A protein surface that mixes positive charges with greasy patches sets a binder two jobs at once. It must cover the hydrocarbon, and it must compensate any charged group that it cuts off from water. This site on a UspA domain-containing protein from Pasteurellaceae is such a surface, with lysines and arginines lying among leucines.

The target sequence: MTKQQSQKKKVQLNIANMHVLSQLTAAHKATMACARLGLTVLHVRLDGSVPTLEVQHNALTQKWLDTDKAFVYSHMHDATEQLISTAQRMLASCRIIFSFPRSETIH

The starting binder, a nanobody: QVQLVESGGGLVQSGDSLRLSCTASGRSISDYEMGWYRQAPGKRRELVADILEDGDTNYADSVKGRFTISRDNTKDTVYLQMNSLKPEDTAVYYCNALNYRTLDDYWGKGTQVTVSS

This is the structural model for those sequences.
Amino acid sequence: MTKQQSQKKKVQLNIANMHVLSQLTAAHKATMACARLGLTVLHVRLDGSVPTLEVQHNALTQKWLDTDKAFVYSHMHDATEQLISTAQRMLASCRIIFSFPRSETIH
Amino acid sequence: QVQLVESGGGLVQSGDSLRLSCTASGRSISDYEMGWYRQAPGKRRELVADILEDGDTNYADSVKGRFTISRDNTKDTVYLQMNSLKPEDTAVYYCNALNYRTLDDYWGKGTQVTVSS
């Protein structure tokens, strides 16, 4: 085993964790940004290309919808057959999602 | 009350660059999320870029790598540097300011950008 092969193996072990460490760093920054904006973070997921933070829907997230800073990407019915919409935007290099009951008003 | 005035629009050729400015009066923009939107004829208004009060930025996929939003709170001005312009970038560009605490938002009157091939 050459010295170069040993160093390459050690560097790849470090690289294997770099994606997760990068995601944790981004999620931390995004959580701090959410706190500053008055958003409650409910869940954090690290299973995509960037972290996804689920926040509680509030007046600010509604304003993001009204100003086209966030957009709805999913609709589903819950156990009571109420239509639930989920929207997303980017914040601090993370995907922020929030869910809310859908209004049937057409604009 | 905040008044926003855009400037820097015009007619340019494909591949050219333009720099838009949006100057606010009435209040400091330091507490505002600032954004650039555009609306082409027959299309819905779309967010192009936004910048939070702490400097964090977001871009529409169609402009990533070509456009850069920035802010100068000492001049109460937000900028949109538009490089490698394409005919599909032709639109009226609007500035928006959103206070995340009061939820008040304000819009400029817009500036026309036209990119010929």

Every structure here is computed rather than measured, as is every verdict on whether binding rises, falls or holds. Numbering runs sequentially along each chain and follows no antibody scheme. Mutations are always in the nanobody, and each mutant is compared with the template, the best design so far.

The first mutant has histidine in place of Glu53 and isoleucine in place of Leu103. Glu53, in the CDR2 loop, forms a salt bridge with target Arg36. Leu103, in CDR3, rests on target Ala59 and Leu60, and its backbone hydrogen-bonds to Lys63. Predicted affinity is about level, so the template stays. His53 lies against target Leu37, and Ile103 touches the same three residues without the hydrogen bond. Salt bridges to target Arg36 and Asp68 disappear, which suggests they are dispensable or offset by the new packing.

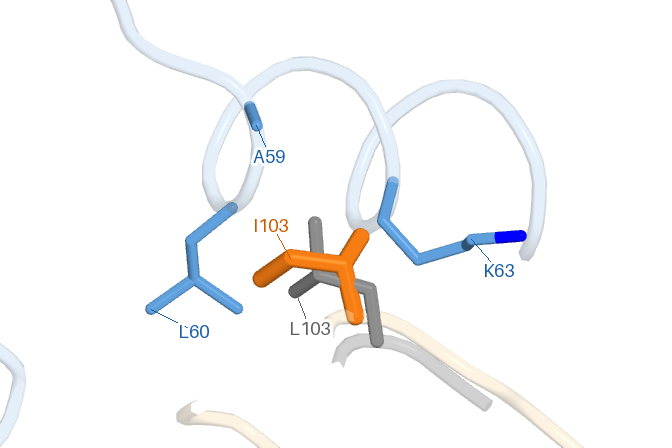
Isoleucine in place of Leu103 beside target Ala59, Leu60 and Lys63, with the old side chain gray, the new one orange and the target's residues blue. Dashes in these pictures mark polar contacts in a single prediction; the text follows the consensus of the predictions, so the two can differ.

Next come lysine in place of Ser30, aspartate in place of Glu33 and isoleucine in place of Leu103. In CDR1, Ser30 has no lasting contact, while Glu33 pairs with both Lys69 and Arg89 of the target. The predicted interaction suffers badly, and no reliable bound structure emerges. The isoleucine was tolerated before, so suspicion falls on the CDR1 mutations.

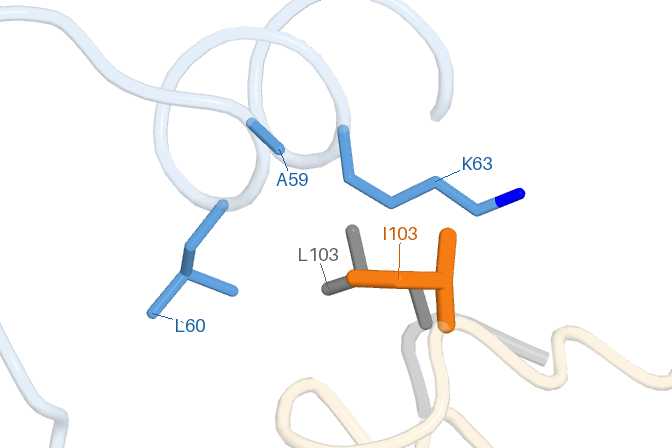
Isoleucine in place of Leu103, overlaid on the template's pose near target Ala59, Leu60 and Lys63.

Another mutant takes phenylalanine in place of Glu33, asparagine in place of Leu52 and lysine in place of Asn96. Glu33 holds its salt bridges, Leu52 leans on target Leu91, and Asn96 grazes target Lys69. The complex is predicted to be far less stable, with no clear geometry. Removing an acid and adding a base near Lys69 looks unfavorable, though the three effects cannot be separated.

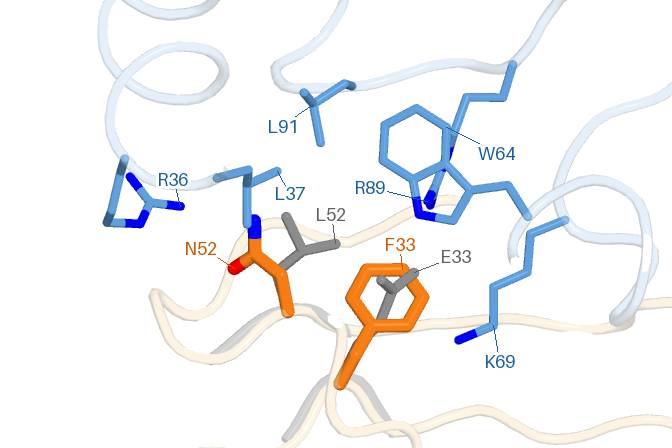
Phenylalanine in place of Glu33 and asparagine in place of Leu52, overlaid on the template's pose near target Lys69, Arg89 and Leu91.

Aspartate in place of Glu33 now appears alone, shortening the partner of target Lys69 and Arg89 by one carbon. Computed affinity is severely compromised, and the nanobody cannot be placed with confidence. Since the charge is unchanged, the likely issue is reach: glutamate seems to need its full length to serve both bases.

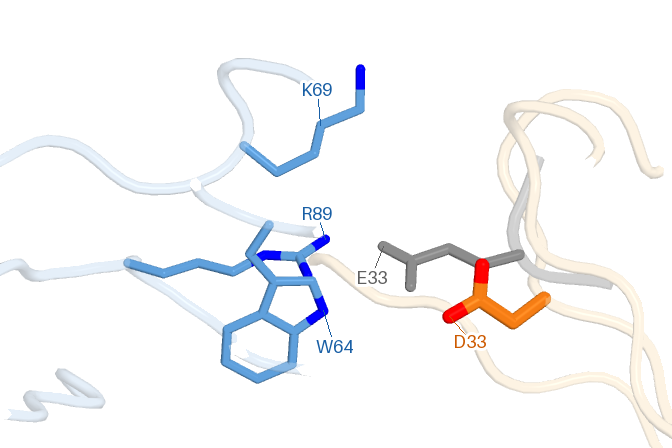
Aspartate in place of Glu33, with target Trp64, Lys69 and Arg89.

Asparagine in place of Asp105 neutralizes a CDR3 residue that lies against target Lys63 and pairs with its charge. Predicted affinity goes down. Asn105 only brushes target Lys63 and Thr67, and the backbone hydrogen bond from binder Leu103 is lost too. The two side chains are similar in size, so the charge probably holds this lysine in position.

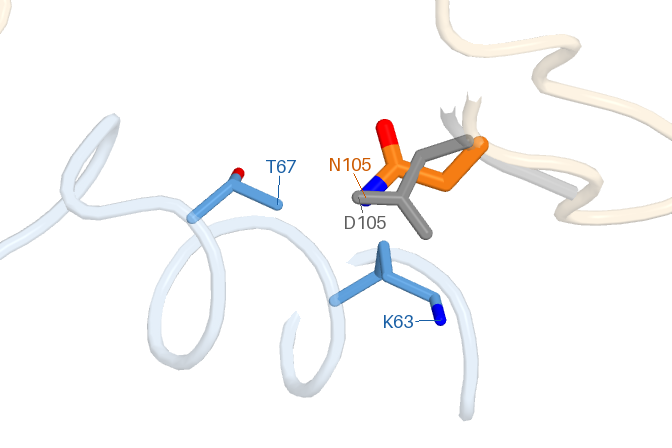
Asparagine in place of Asp105, with target Lys63 and Thr67.

The next mutant combines serine in place of Leu52, tryptophan in place of Leu98 and phenylalanine in place of Tyr100. On the target, Leu52 touches Leu91, Leu98 touches Lys63, and Tyr100 covers Leu37 and Leu60. The modelled interaction suffers greatly, leaving no trustworthy arrangement. Lost hydrocarbon at 52 or excess bulk at 98 could each be responsible.

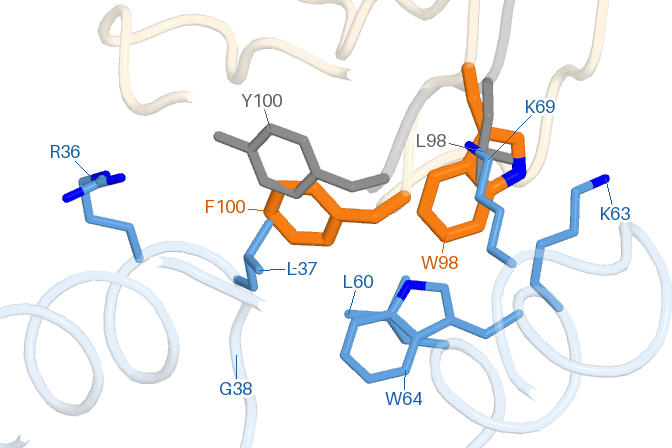
Phenylalanine in place of Tyr100 and tryptophan in place of Leu98, with target Leu37, Leu60, Lys63 and Trp64.

Phenylalanine in place of Tyr100 is then paired with valine in place of Leu103. Between them, the old residues cover target Leu37, Ala59 and Leu60. Following these mutations, the complex is predicted to be more stable, and this mutant becomes the template. Phe100 keeps both leucine contacts, and Val103 sits against target Ala59, Leu60 and Lys63. A ring without a hydroxyl may suit this oily patch, but neither mutation is isolated. The contacts do not explain the gain, and some vanish, including the hydrogen bond from binder Asn58 to target Met90.

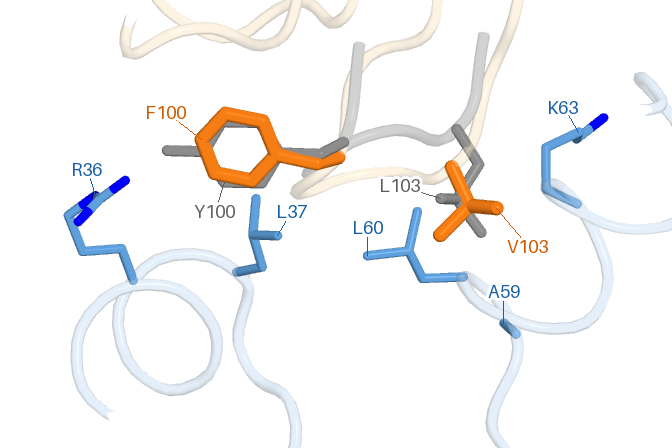
Valine in place of Leu103 and phenylalanine in place of Tyr100, with target Leu37, Ala59, Leu60 and Lys63.

Isoleucine in place of Asn96 alters a CDR3 residue that only skims target Lys69. It gives a sharply reduced predicted affinity and no dependable structure. So faint a contact hardly accounts for that. Perhaps a branched, nonpolar side chain disturbs the loop or the lysine's polar surroundings.

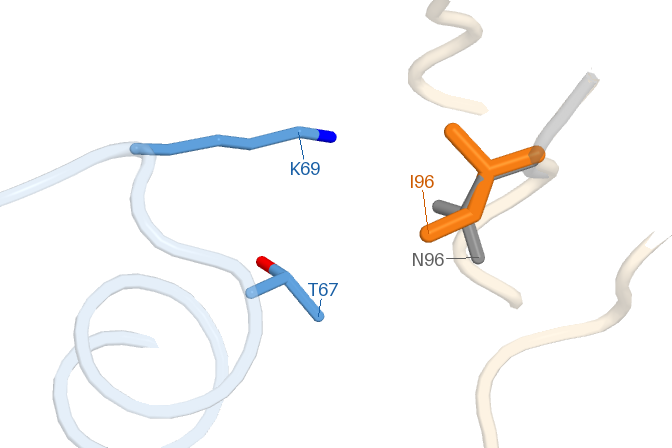
Isoleucine in place of Asn96, overlaid on the template's pose near target Thr67 and Lys69.

Valine in place of Glu33, serine in place of Asp50 and valine in place of Phe100 arrive together. Both acids pair with target Arg89, Glu33 also bonds to Lys69 and Trp64, and Phe100 covers Leu37 and Leu60. Computed affinity drops steeply, and the binding geometry is unresolved. Stripping Arg89 of both partners is a plausible cause, although losing the ring may contribute.

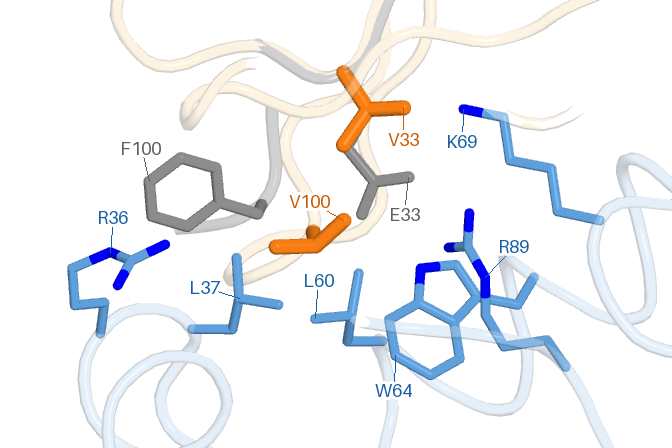
Valine in place of both Glu33 and Phe100, overlaid on the template's pose near target Leu37, Leu60, Lys69 and Arg89.

Phenylalanine in place of Leu52 enlarges the CDR2 residue resting on target Leu91. The predicted interaction benefits, and the mutation joins the template. The ring reaches target Leu37 and Arg89 as well as Leu91, and binder Asn58 regains its bond to the Met90 backbone. A broad, flat side chain apparently fills the space between the target's helix and strand better than leucine does.

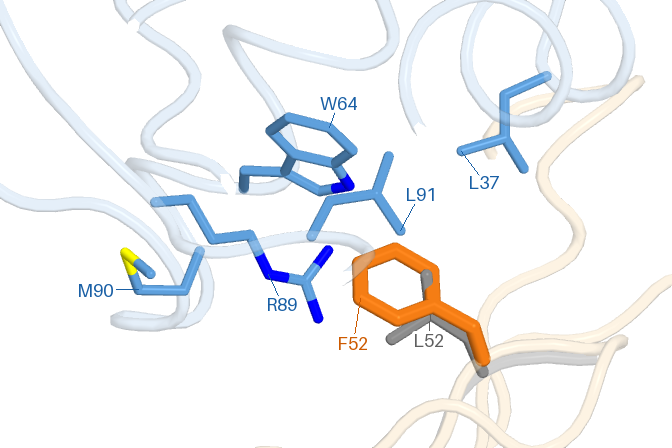
Phenylalanine in place of Leu52, with target Leu37, Arg89, Met90 and Leu91.

The following mutant carries lysine in place of Asp50, arginine in place of Asp56 and asparagine in place of Val103. Asp50 pairs with target Arg89, Asp56 hydrogen-bonds to the Ala92 backbone, and Val103 lies along the helix around Leu60. The modelled complex is much less stable and has no settled orientation. Charge repulsion near Arg89 is a likely factor, possibly alongside a polar group on the greasy helix.

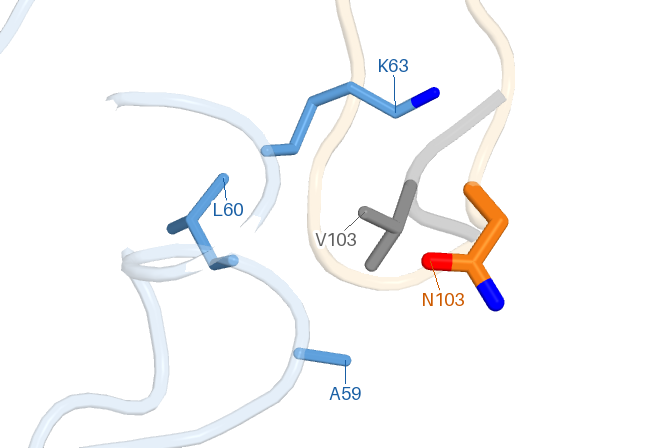
Asparagine in place of Val103, overlaid on the template's pose near target Ala59, Leu60 and Lys63.

Lysine in place of Phe52 exchanges the ring that touches target Leu37, Arg89 and Leu91 for a flexible, charged chain. Expected affinity is heavily compromised, with no convincing fit. A positive charge is probably unwelcome between two leucines and an arginine.

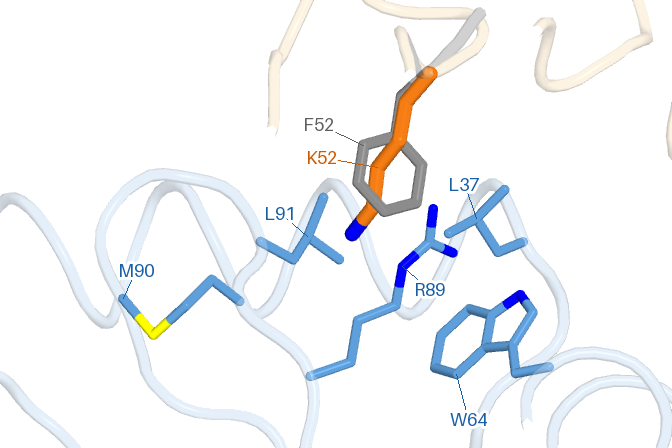
Lysine in place of Phe52, overlaid on the template's pose near target Leu37, Arg89 and Leu91.

Next are alanine in place of Glu53, phenylalanine in place of Asn58 and tyrosine in place of Leu98. The old residues contact target Arg36, Met90 and Lys63, respectively. Predicted affinity falls a long way, and the bound arrangement is uncertain. Lost polar bonds and crowding at 98 are both candidates.

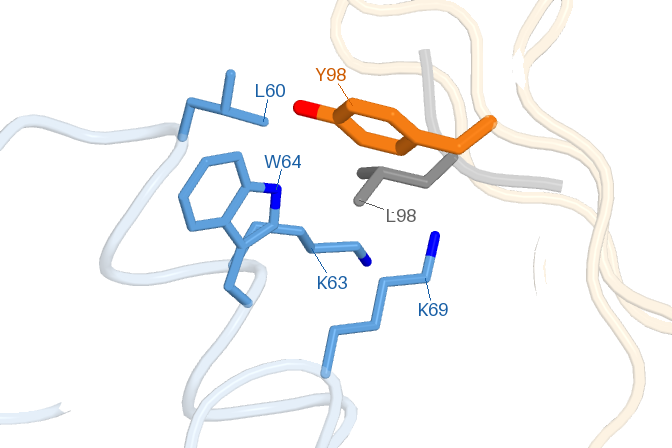
Tyrosine in place of Leu98, with target Leu60, Lys63, Trp64 and Lys69.

Phenylalanine in place of Leu98, the neighbor of target Lys63, comes with two reversions over the Leu60 patch: tyrosine in place of Phe100 and leucine in place of Val103. The computed interaction suffers greatly. Phe98 touches target Leu60, Lys63, Trp64 and Lys69, and binder Asp105 gains a salt bridge to Lys69. However, binder Glu33 loses its bonds to Trp64 and Lys69, and binder Tyr37 loses its bond to the target's Thr67 backbone. The ring may be disrupting this polar network, though the reversions also undo an earlier gain.

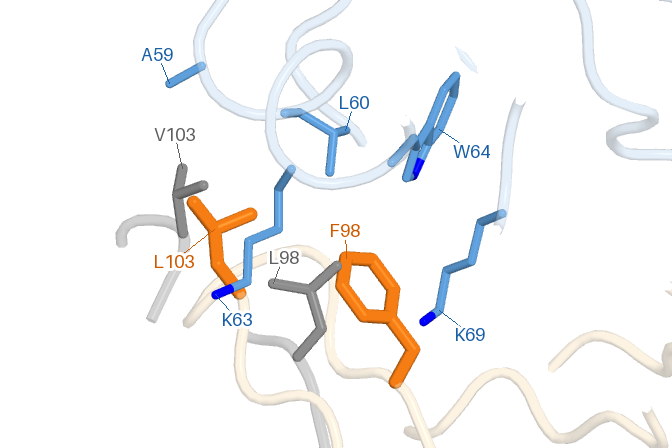
Phenylalanine in place of Leu98 and leucine in place of Val103, with target Leu60, Lys63, Trp64 and Lys69.

Another combination puts arginine in place of Phe52, tyrosine in place of Glu53 and lysine in place of Leu98. The old residues' target partners include Arg89, Arg36 and Lys63, respectively. Afterward the complex is predicted to be far less stable, with no credible placement. Adding two positive charges opposite a basic surface is the probable trouble.

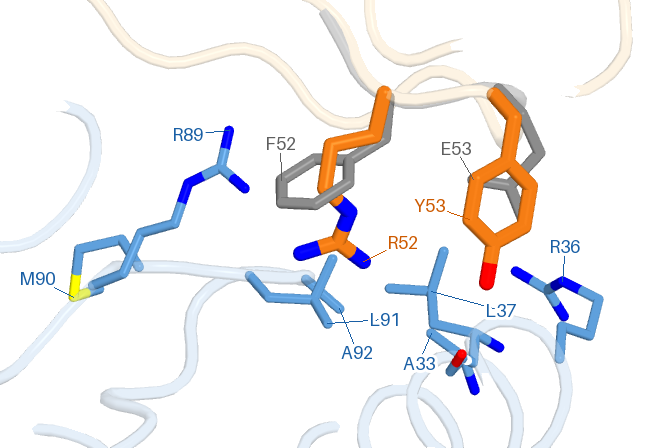
Arginine in place of Phe52 and tyrosine in place of Glu53, overlaid on the template's pose near target Arg36, Leu37, Arg89 and Leu91.

Leucine in place of Asp50 swaps a salt-bridge partner of target Arg89 for hydrocarbon of similar shape. On its own, it gives a far weaker predicted affinity and no well-defined complex. The arginine seems to need this acid even with binder Glu33 present.

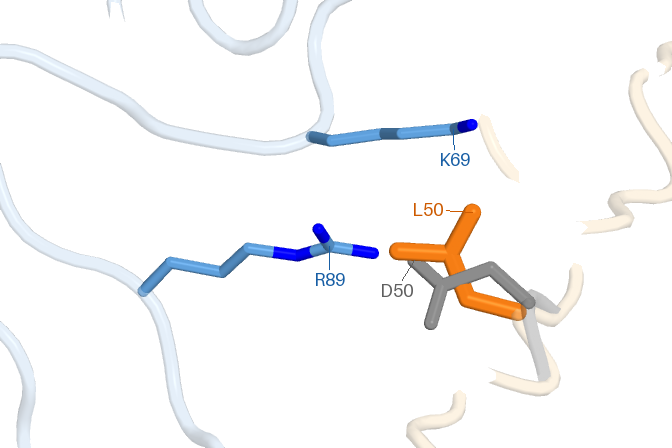
Leucine in place of Asp50, overlaid on the template's pose near target Lys69 and Arg89.

Phenylalanine goes in place of both Glu53, which pairs with target Arg36, and Asn58, which bonds to the target's Met90 backbone. Modelled affinity is down. Phe53 lies against Arg36 and Leu37, and new contacts form around target Lys69, but Phe58 finds no stable partner. Because the salt bridge at 53 was given up before without evident cost, position 58 is the likelier culprit.

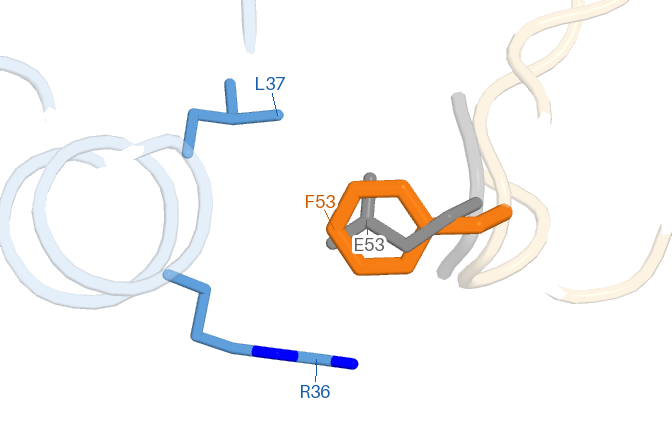
Phenylalanine in place of Glu53, with target Arg36 and Leu37.

A further mutant has phenylalanine in place of Tyr32, aspartate in place of Glu53 and glycine in place of Asp54. Tyr32 makes no persistent contact, while both acids pair with target Arg36. The predicted interaction benefits, and all three mutations are kept. Asp53 both rests on Arg36 and pairs with it, Gly54 hardly reaches it, and Phe32 stays out of contact. Binder Leu98 picks up target Leu60, and binder Asp56 trades its hydrogen bond to Ala92 for packing. One snug acid may serve Arg36 better than two looser ones, but no single mutation can claim the credit.

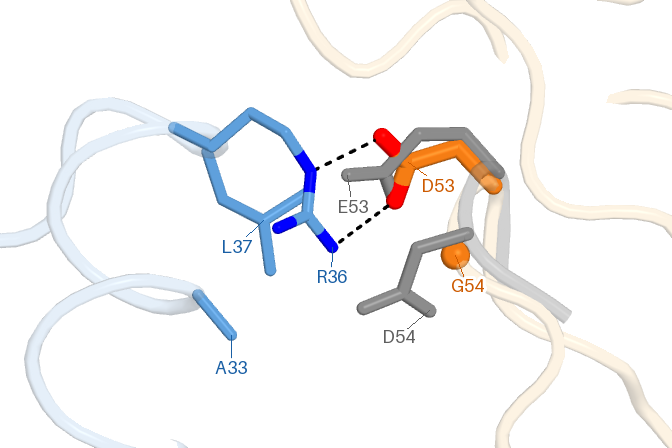
Aspartate in place of Glu53 and glycine in place of Asp54, with target Ala33, Arg36 and Leu37.

That mutant is the best design overall, carrying Phe32, Phe52, Asp53, Gly54, Phe100 and Val103. It is predicted to bind far better than the starting nanobody, with a confidently modelled interface.

Its sequence: QVQLVESGGGLVQSGDSLRLSCTASGRSISDFEMGWYRQAPGKRRELVADIFDGGDTNYADSVKGRFTISRDNTKDTVYLQMNSLKPEDTAVYYCNALNFRTVDDYWGKGTQVTVSS

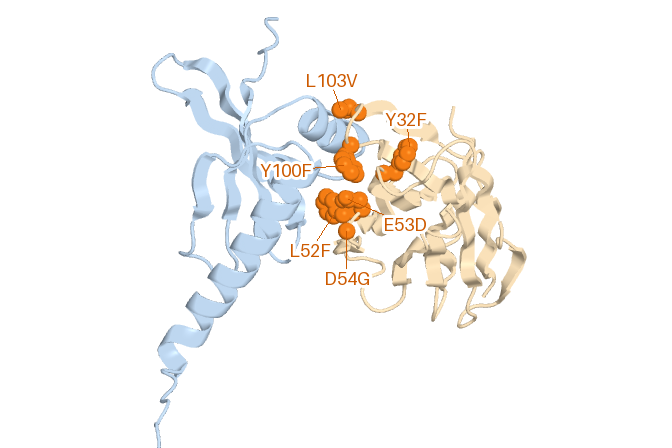
The whole final complex, with the target pale blue, the binder pale orange and the side chains that differ from the start as orange spheres.

For this target, the predictions favor well-placed acids. Glutamate at binder position 33 spans target Lys69 and Arg89, aspartate at 50 also pairs with Arg89, and aspartate at 105 holds Lys63. Target Arg36 appears more forgiving, and the best design meets it with aspartate at 53. They also favor nonpolar cover for the target's leucines, most clearly phenylalanine at 52, along with phenylalanine at 100 and valine at 103 as a pair. Binder Tyr37 and Asn58 add hydrogen bonds to the target's backbone that look worth keeping.

The predictions disfavor shortening Glu33, neutralizing Asp50 or Asp105, putting a positive charge at 52 and putting isoleucine in place of Asn96. Leucine is the safest choice at 98, since every mutant with a ring or a lysine there fares much worse, although each also carries other mutations.